The binder covers a helical face of its target, a DUF6877 domain-containing protein from Carnobacteriaceae, where hydrophobic side chains lie among polar and charged ones. The binder is an 88-residue minibinder that meets this surface mainly with its second and third helices.

Target sequence: MSYEKEIVKALENVPNDIALPVLMDINMRITGWIAGGGNPNDDYIKQQVRYAKNIGQKYGQQKKPLTAGKQSQ

Starting binder: MEELKELAKKFLEVFKSMPGDIRGLDADELREIVFKRALKSGIVNIGFIFKFLTKAARKRRKLSVEELEEILEEALEEEIEEEEEEEE

Structure prediction before any mutation:
Amino acid sequence: MSYEKEIVKALENVPNDIALPVLMDINMRITGWIAGGGNPNDDYIKQQVRYAKNIGQKYGQQKKPLTAGKQSQ
Amino acid sequence: MEELKELAKKFLEVFKSMPGDIRGLDADELREIVFKRALKSGIVNIGFIFKFLTKAARKRRKLSVEELEEILEEALEEEIEEEEEEEE
């Protein structure tokens, strides 16, 4: 899975008011890194993926099928 | 699919209305515009947004509205294709 897909997947359940600033920050960092001659396989890129995953764990809404865990009836 | 097309139209509307210089918008300006519009609209697809901003930044110059429309269409097509593959 590409680093882009990993970041998006990590943030997809995060409320928009948190997910969007994080996404913009990560996008700025990654695009700037590559524009500066950086490699998409560098540890810096992996750090961005880890950051996105940490945000997803901390702020992600509970990912549940409608029938599995959170039934409001 | 319709949701992504609607999001792309909203971004394009903002780009056309912004006074972000008649010569175009750069990546920093685009991130700010996209951020504000997406929050305001409540219609958010972070995969599409990330693709669009990445493609725009790779041009490394200010982009006209016509160029932004083309990049939006590219990002839309790619995001739809990736979503269909993941549904498999």

Nothing here is measured: every structure and every effect on binding is computed. Each variant is compared with the parent, the best design so far, and its swaps are carried forward only if it becomes the new parent.

Is I49W/F50M predicted to be bad news for binding? Yes, it is. In the binder's third helix, Ile49 rests on target Leu23, while Phe50 spans target Glu4, Leu23, Ile26 and Asn27. Trp49 only grazes Leu23, and Met50 reaches target Ile7 but gives up Ile26 and Asn27. Both new side chains are hydrophobic, so shape may be the trouble.

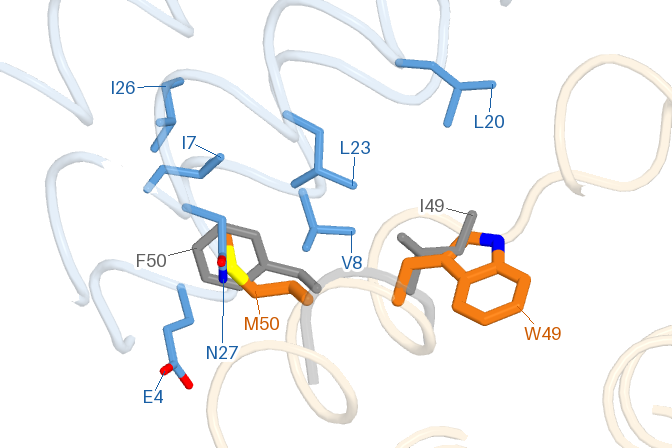
I49W/F50M near target Glu4, Leu23 and Asn27, with old side chains in gray, new ones in orange and target residues in blue. Only one of the repeated predictions is pictured each time, with dashes for its possible hydrogen bonds; the text follows the consensus of the predictions, so the two can differ.

What is the expected affinity change for I46L/R58L? An increase, and this variant becomes the parent. Both swaps lie in the third helix. Leu46 keeps isoleucine's contacts with target Val8, Leu11 and Leu23, dropping Glu12. Arg58 has no steady partner, whereas Leu58 lies against target Thr31, Ile34 and Ala35, a largely nonpolar patch. Binder Arg31 also gains a hydrogen bond to target Thr31. The broader interface may explain the gain, though neither swap is tested alone.

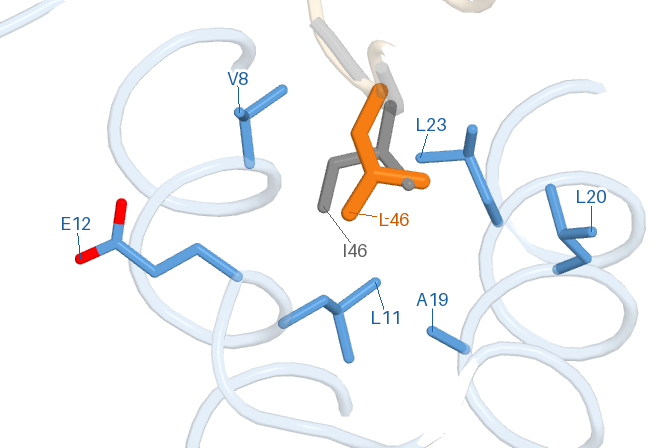
I46L beside target Val8, Leu11, Glu12 and Leu23.

Does modelled binding get worse or better with V14A/E88Q? Better, most likely, and both swaps are kept. Position 14 in the binder's first helix and position 88 at its tip make no steady target contact before or after, so contacts do not explain the gain.

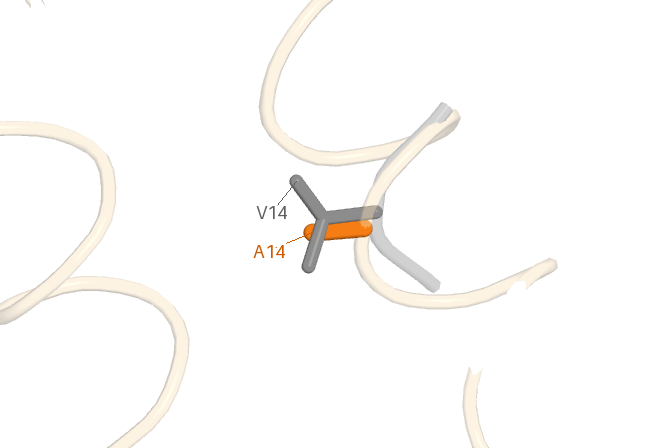
V14A, with no target residue near enough to draw.

Comment on whether L46D/K51R favours or disfavours predicted binding. It strongly disfavours it. Asp46 abandons the leucine's hydrophobic partners and only brushes target Lys5. In the same helix, Arg51 forms a salt bridge with target Glu4, which Lys51 hardly reaches, but the whole binder shifts. A short, charged side chain is plausibly hard to bury at position 46.

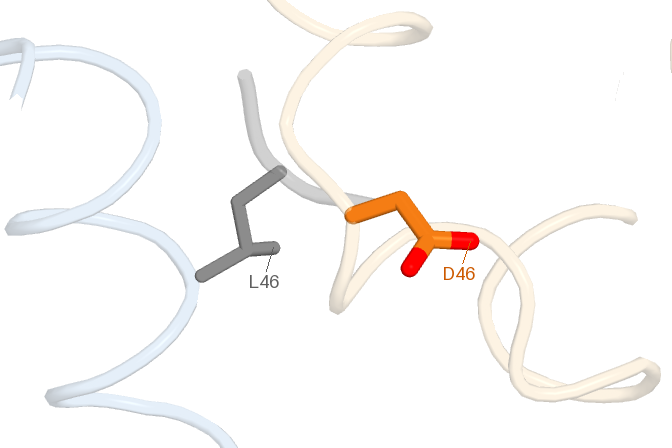
L46D, with the parent laid onto the variant's pose and no target residue near enough to draw.

What is the predicted effect of R31F/A57L on binding? Negative. Arg31, in the binder's second helix, lies along target Met24 and Met28 and hydrogen-bonds to target Asn27 and Thr31. Phenylalanine keeps the methionine contacts but cannot supply those bonds, a likely cost. Leu57, in the third helix, touches target Thr31 just as the smaller alanine does.

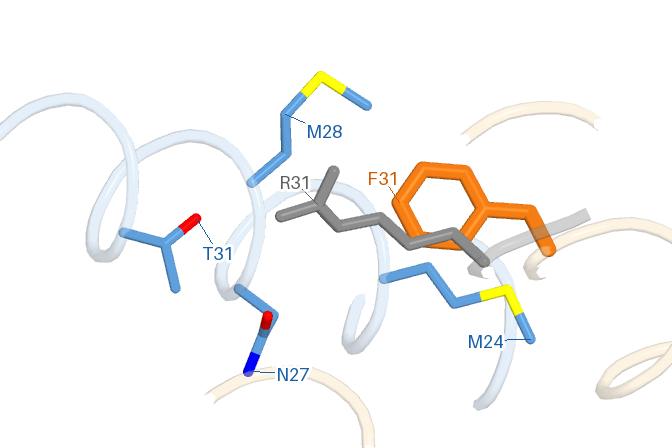
R31F among target Met24, Asn27, Met28 and Thr31.

Would F50M/A57L be bad news for modelled binding? Yes, very bad. Met50 trades the ring's contact with target Tyr3 for one with Val8, Leu57 finds no new partner, and binder Arg31 loses its bond to target Asn27. A flexible chain may fill this site less well than a flat ring, though the bulkier Leu57 could also contribute.

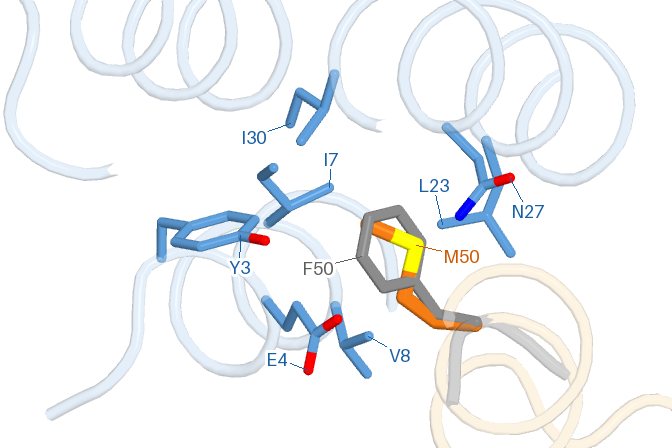
F50M near target Tyr3, Glu4, Val8, Leu23 and Asn27.

What affinity change is expected for F35L/K51Y? A decrease. Leu35, in the second helix, keeps phenylalanine's contacts with target Leu20, Pro21 and Met24. Tyr51 has no steady partner and removes a positive charge near target Glu4. Binder Phe50 also loses target Tyr3, and binder Glu82 loses target Lys5, suggesting a looser fit at that end of the interface.

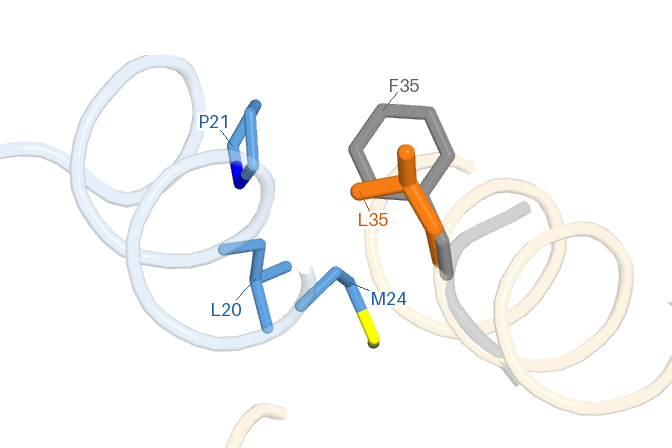
F35L beside target Leu20, Pro21 and Met24.

Is binding predicted to get worse or better with F35L/L46K? Most likely neither, so the parent stays. Leu35 again preserves the ring's contacts, and Lys46 still lies against target Val8, Leu11 and Leu23. Lysine's long hydrocarbon stem can probably stand in for leucine while its charge reaches water. The result also casts suspicion on Tyr51 in the previous variant.

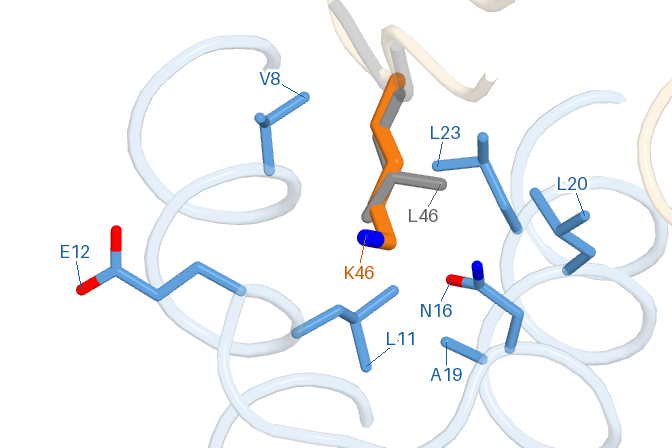
L46K beside target Val8, Leu11 and Leu23.

Does V44S/G47V favour or disfavour computed binding? It disfavours it heavily. Val44, in the loop before the third helix, touches target Asn16 and Leu20, and serine loses both. Gly47 only skims target Val8, whereas Val47 presses against target Glu4, Lys5 and Val8, and the binder changes position. The loop may have lost an anchor, or the added bulk may wedge the helix away.

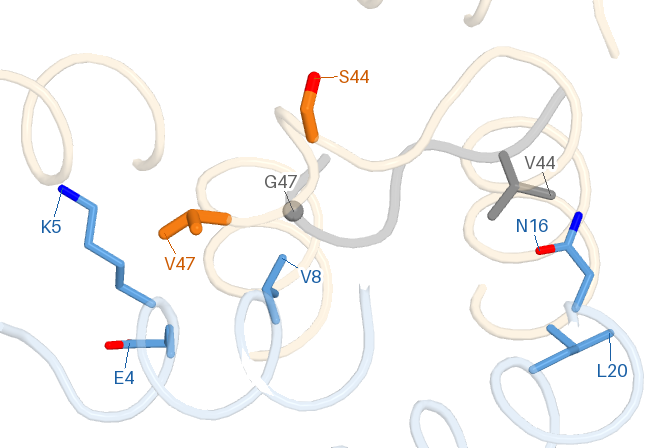
V44S/G47V near target Glu4, Lys5, Val8, Asn16 and Leu20.

What effect is I49V/F50S predicted to have on binding? A strongly negative one. The shorter Val49 no longer reaches target Leu23. Ser50 hydrogen-bonds to target Asn27 but surrenders the ring's packing against Tyr3, Glu4 and Leu23. The new bond apparently cannot repay so much lost hydrophobic surface.

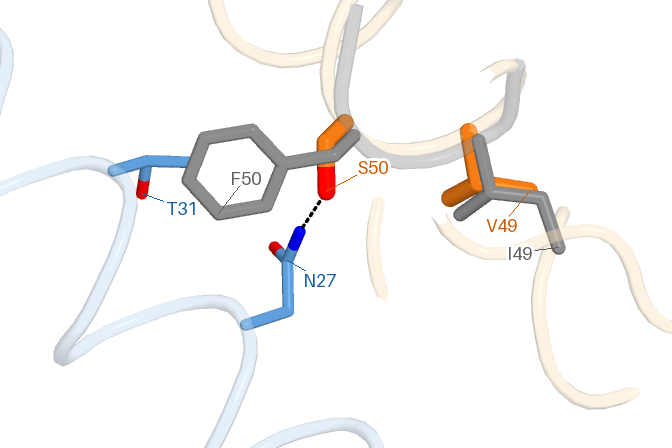
I49V/F50S near target Asn27 and Thr31, with the parent laid onto the variant's pose.

Is F35A/E79Q bad news for predicted binding? No, it is good news, and this variant becomes the parent. Binder Ala35 keeps only target Met24, letting go of Leu20 and Pro21. Position 79, in the fourth helix, has no steady target contact either way. The thinner contacts do not explain the gain, but they suggest that the ring at position 35 is dispensable.

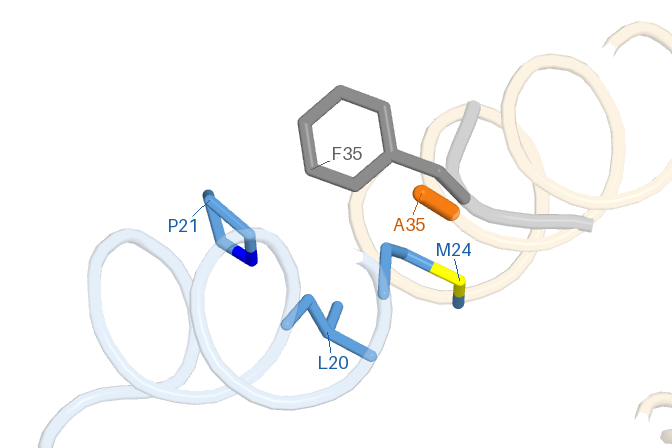
F35A beside target Leu20, Pro21 and Met24.

How is affinity expected to change with K51P/L58F? It falls. In the current parent, Lys51 forms a salt bridge with target Glu4. Proline loses that bridge and, lacking a backbone amide hydrogen, may strain the helix. Phe58 keeps target Thr31 and Ile34 but misses Ala35, so its larger ring reaches no new partner.

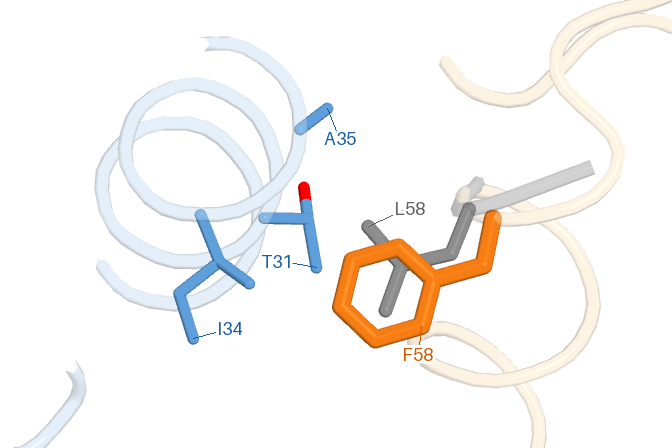
L58F beside target Thr31, Ile34 and Ala35.

Does L46P/F50L make modelled binding worse or better? Much worse, most likely. Pro46 loses target Leu11, Leu50 loses target Tyr3, and the bridge from binder Lys51 to target Glu4 disappears. Both swaps trim side chains that face target Leu23, and proline may also disturb the start of the third helix.

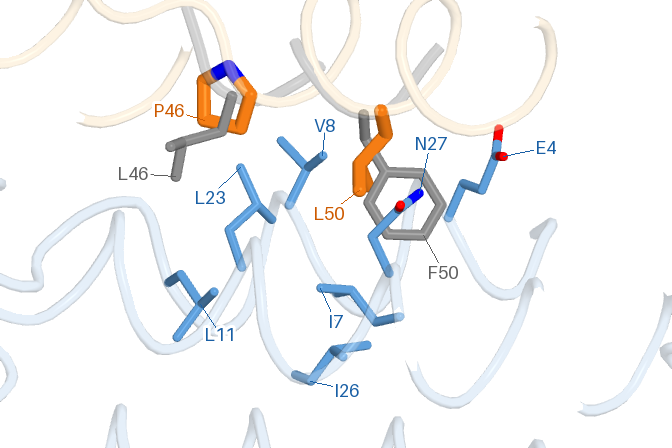
L46P/F50L near target Glu4, Val8, Leu11, Leu23 and Asn27.

Comment on whether R31L/I71L favours or disfavours predicted binding. It disfavours it by a wide margin. Leu31 still touches target Met24 and Met28 but forfeits arginine's hydrogen bonds to target Asn27 and Thr31. Position 71, in the fourth helix, has no steady target contact before or after, making the missing bonds the likelier cause.

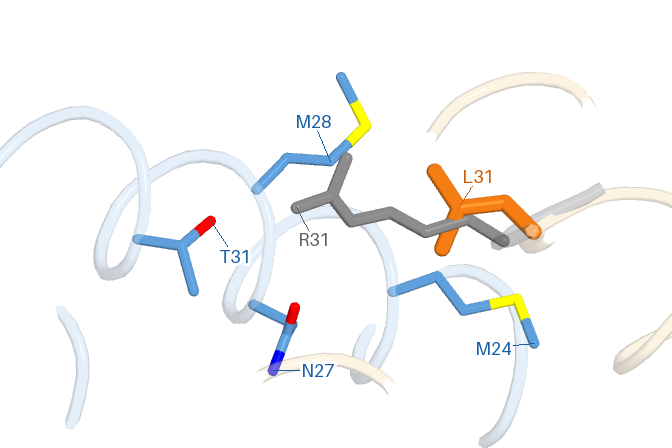
R31L among target Met24, Asn27, Met28 and Thr31.

In brief, what is the computed effect of R31L/F50M on binding? Sharply negative. Leu31 again lacks the hydrogen bonds, Met50 again exchanges target Tyr3 for Val8, and binder Lys51 loses its salt bridge. Binder Leu46 picks up target Ala19 and Leu20, but this extra packing does not seem to compensate.

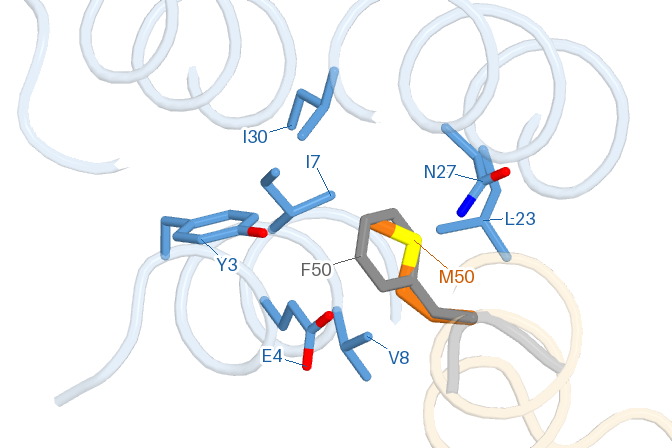
F50M near target Tyr3, Glu4, Val8, Leu23 and Asn27.

Should F50H/L53V be bad news for binding, by prediction? Yes. His50 hydrogen-bonds to target Asn27 but loses Tyr3, and binder Lys51 parts from target Glu4. Val53, a turn along the helix, keeps leucine's contact with target Met24 and adds Asn27. A smaller, polar ring may suit this partly hydrophobic site less well than phenylalanine.

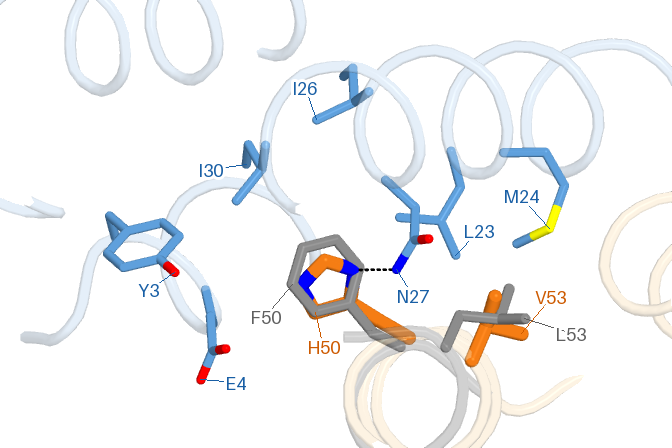
F50H/L53V near target Tyr3, Glu4, Leu23, Met24 and Asn27.

What is the expected affinity change for L46E/L58R? None to speak of, and the parent is retained. Glu46 loses target Leu11 but keeps Val8 and Leu23, perhaps because its stem is longer than aspartate's. Arg58 gives up target Thr31, Ile34 and Ala35. Contacts do not explain why this costs so little, and the result cautions against crediting Leu58 alone for the earlier gain.

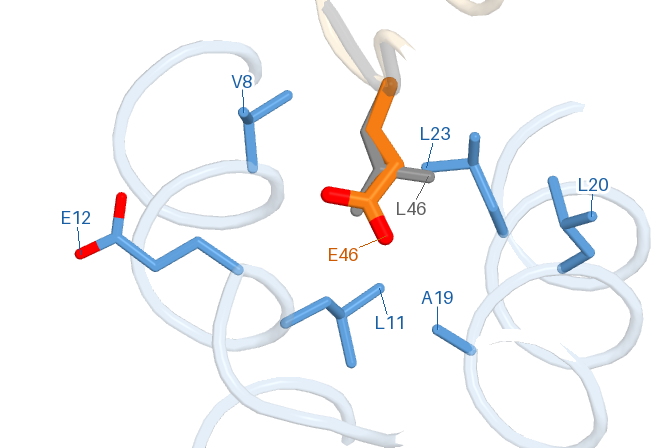
L46E beside target Val8, Leu11 and Leu23.

Is predicted binding worse or better with R31N/L58R? Far worse, most likely. Asn31 touches only target Met24, losing Met28 and both hydrogen bonds, while Arg58 again has no steady partner. Since L58R is tolerated in the previous variant, position 31 is the stronger suspect. Asparagine is polar but probably too short to do arginine's job.

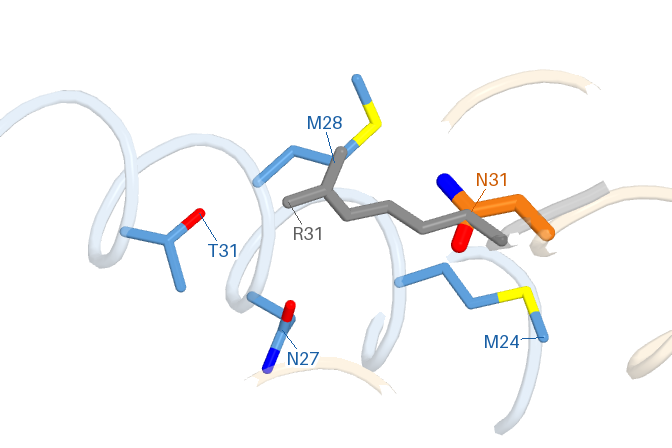
R31N near target Met24, Asn27, Met28 and Thr31.

Does T54S/E82V favour or disfavour modelled binding? It does neither, and the swaps are not kept. Ser54, in the third helix, retains threonine's hydrogen bond to target Asn27 but loses contact with Thr31. Val82, in the fourth, gives up glutamate's salt bridge with target Lys5 but also removes a like charge near target Glu4, and these effects may cancel.

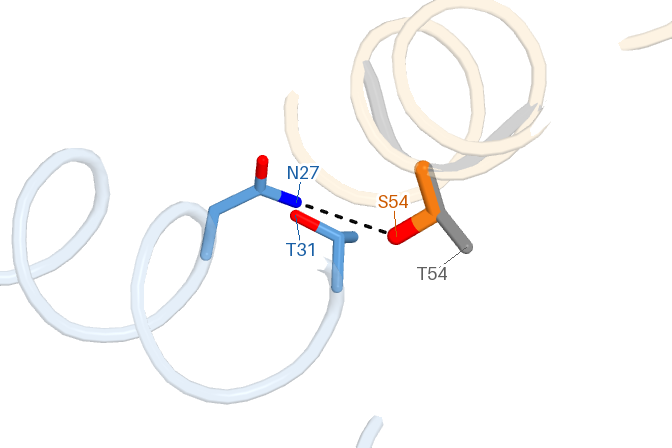
T54S beside target Asn27 and Thr31.

The best design carries V14A/F35A/I46L/R58L/E79Q/E88Q. It is predicted to bind far better than the starting binder, with a confidently modelled interface.

Final binder: MEELKELAKKFLEAFKSMPGDIRGLDADELREIVAKRALKSGIVNLGFIFKFLTKAALKRRKLSVEELEEILEEALEEQIEEEEEEEQ

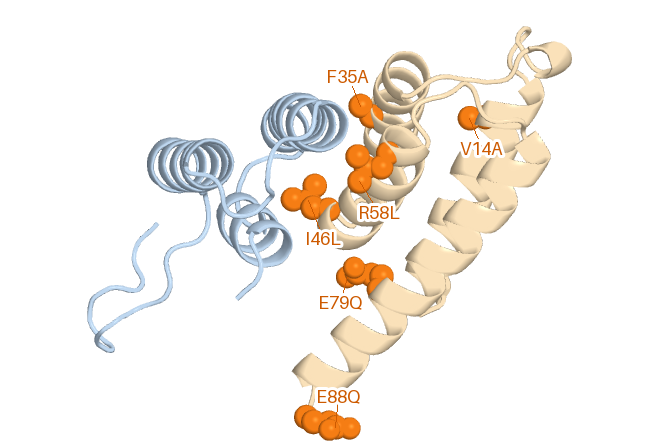
The final complex, with the target in pale blue, the binder in pale orange and side chains that differ from the start as orange spheres.

The predictions favor a binder that covers the target's hydrophobic Val8, Leu11, Leu20, Leu23 and Met24 while hydrogen-bonding to its Asn27 and Thr31. Although swaps always come in pairs, two binder residues stand out, because every variant replacing either fares worse. Arg31 offers a long stem for the target's methionines and a tip that donates hydrogen bonds. Phe50 lays a broad, nonpolar ring between target Tyr3 and Leu23.

Around them, the models favor binder Val44 and Ile49 for hydrophobic packing, little bulk at 47 and 57, lysine at 51 facing target Glu4, and a hydroxyl at 54 for target Asn27. Binder position 46 suits leucine but tolerates long charged side chains, alanine suffices at 35, and leucine at 58 appears optional. The choices to avoid, on these predictions, are aspartate at 46, proline in the third helix, and trading central hydrophobic packing for a hydrogen bond.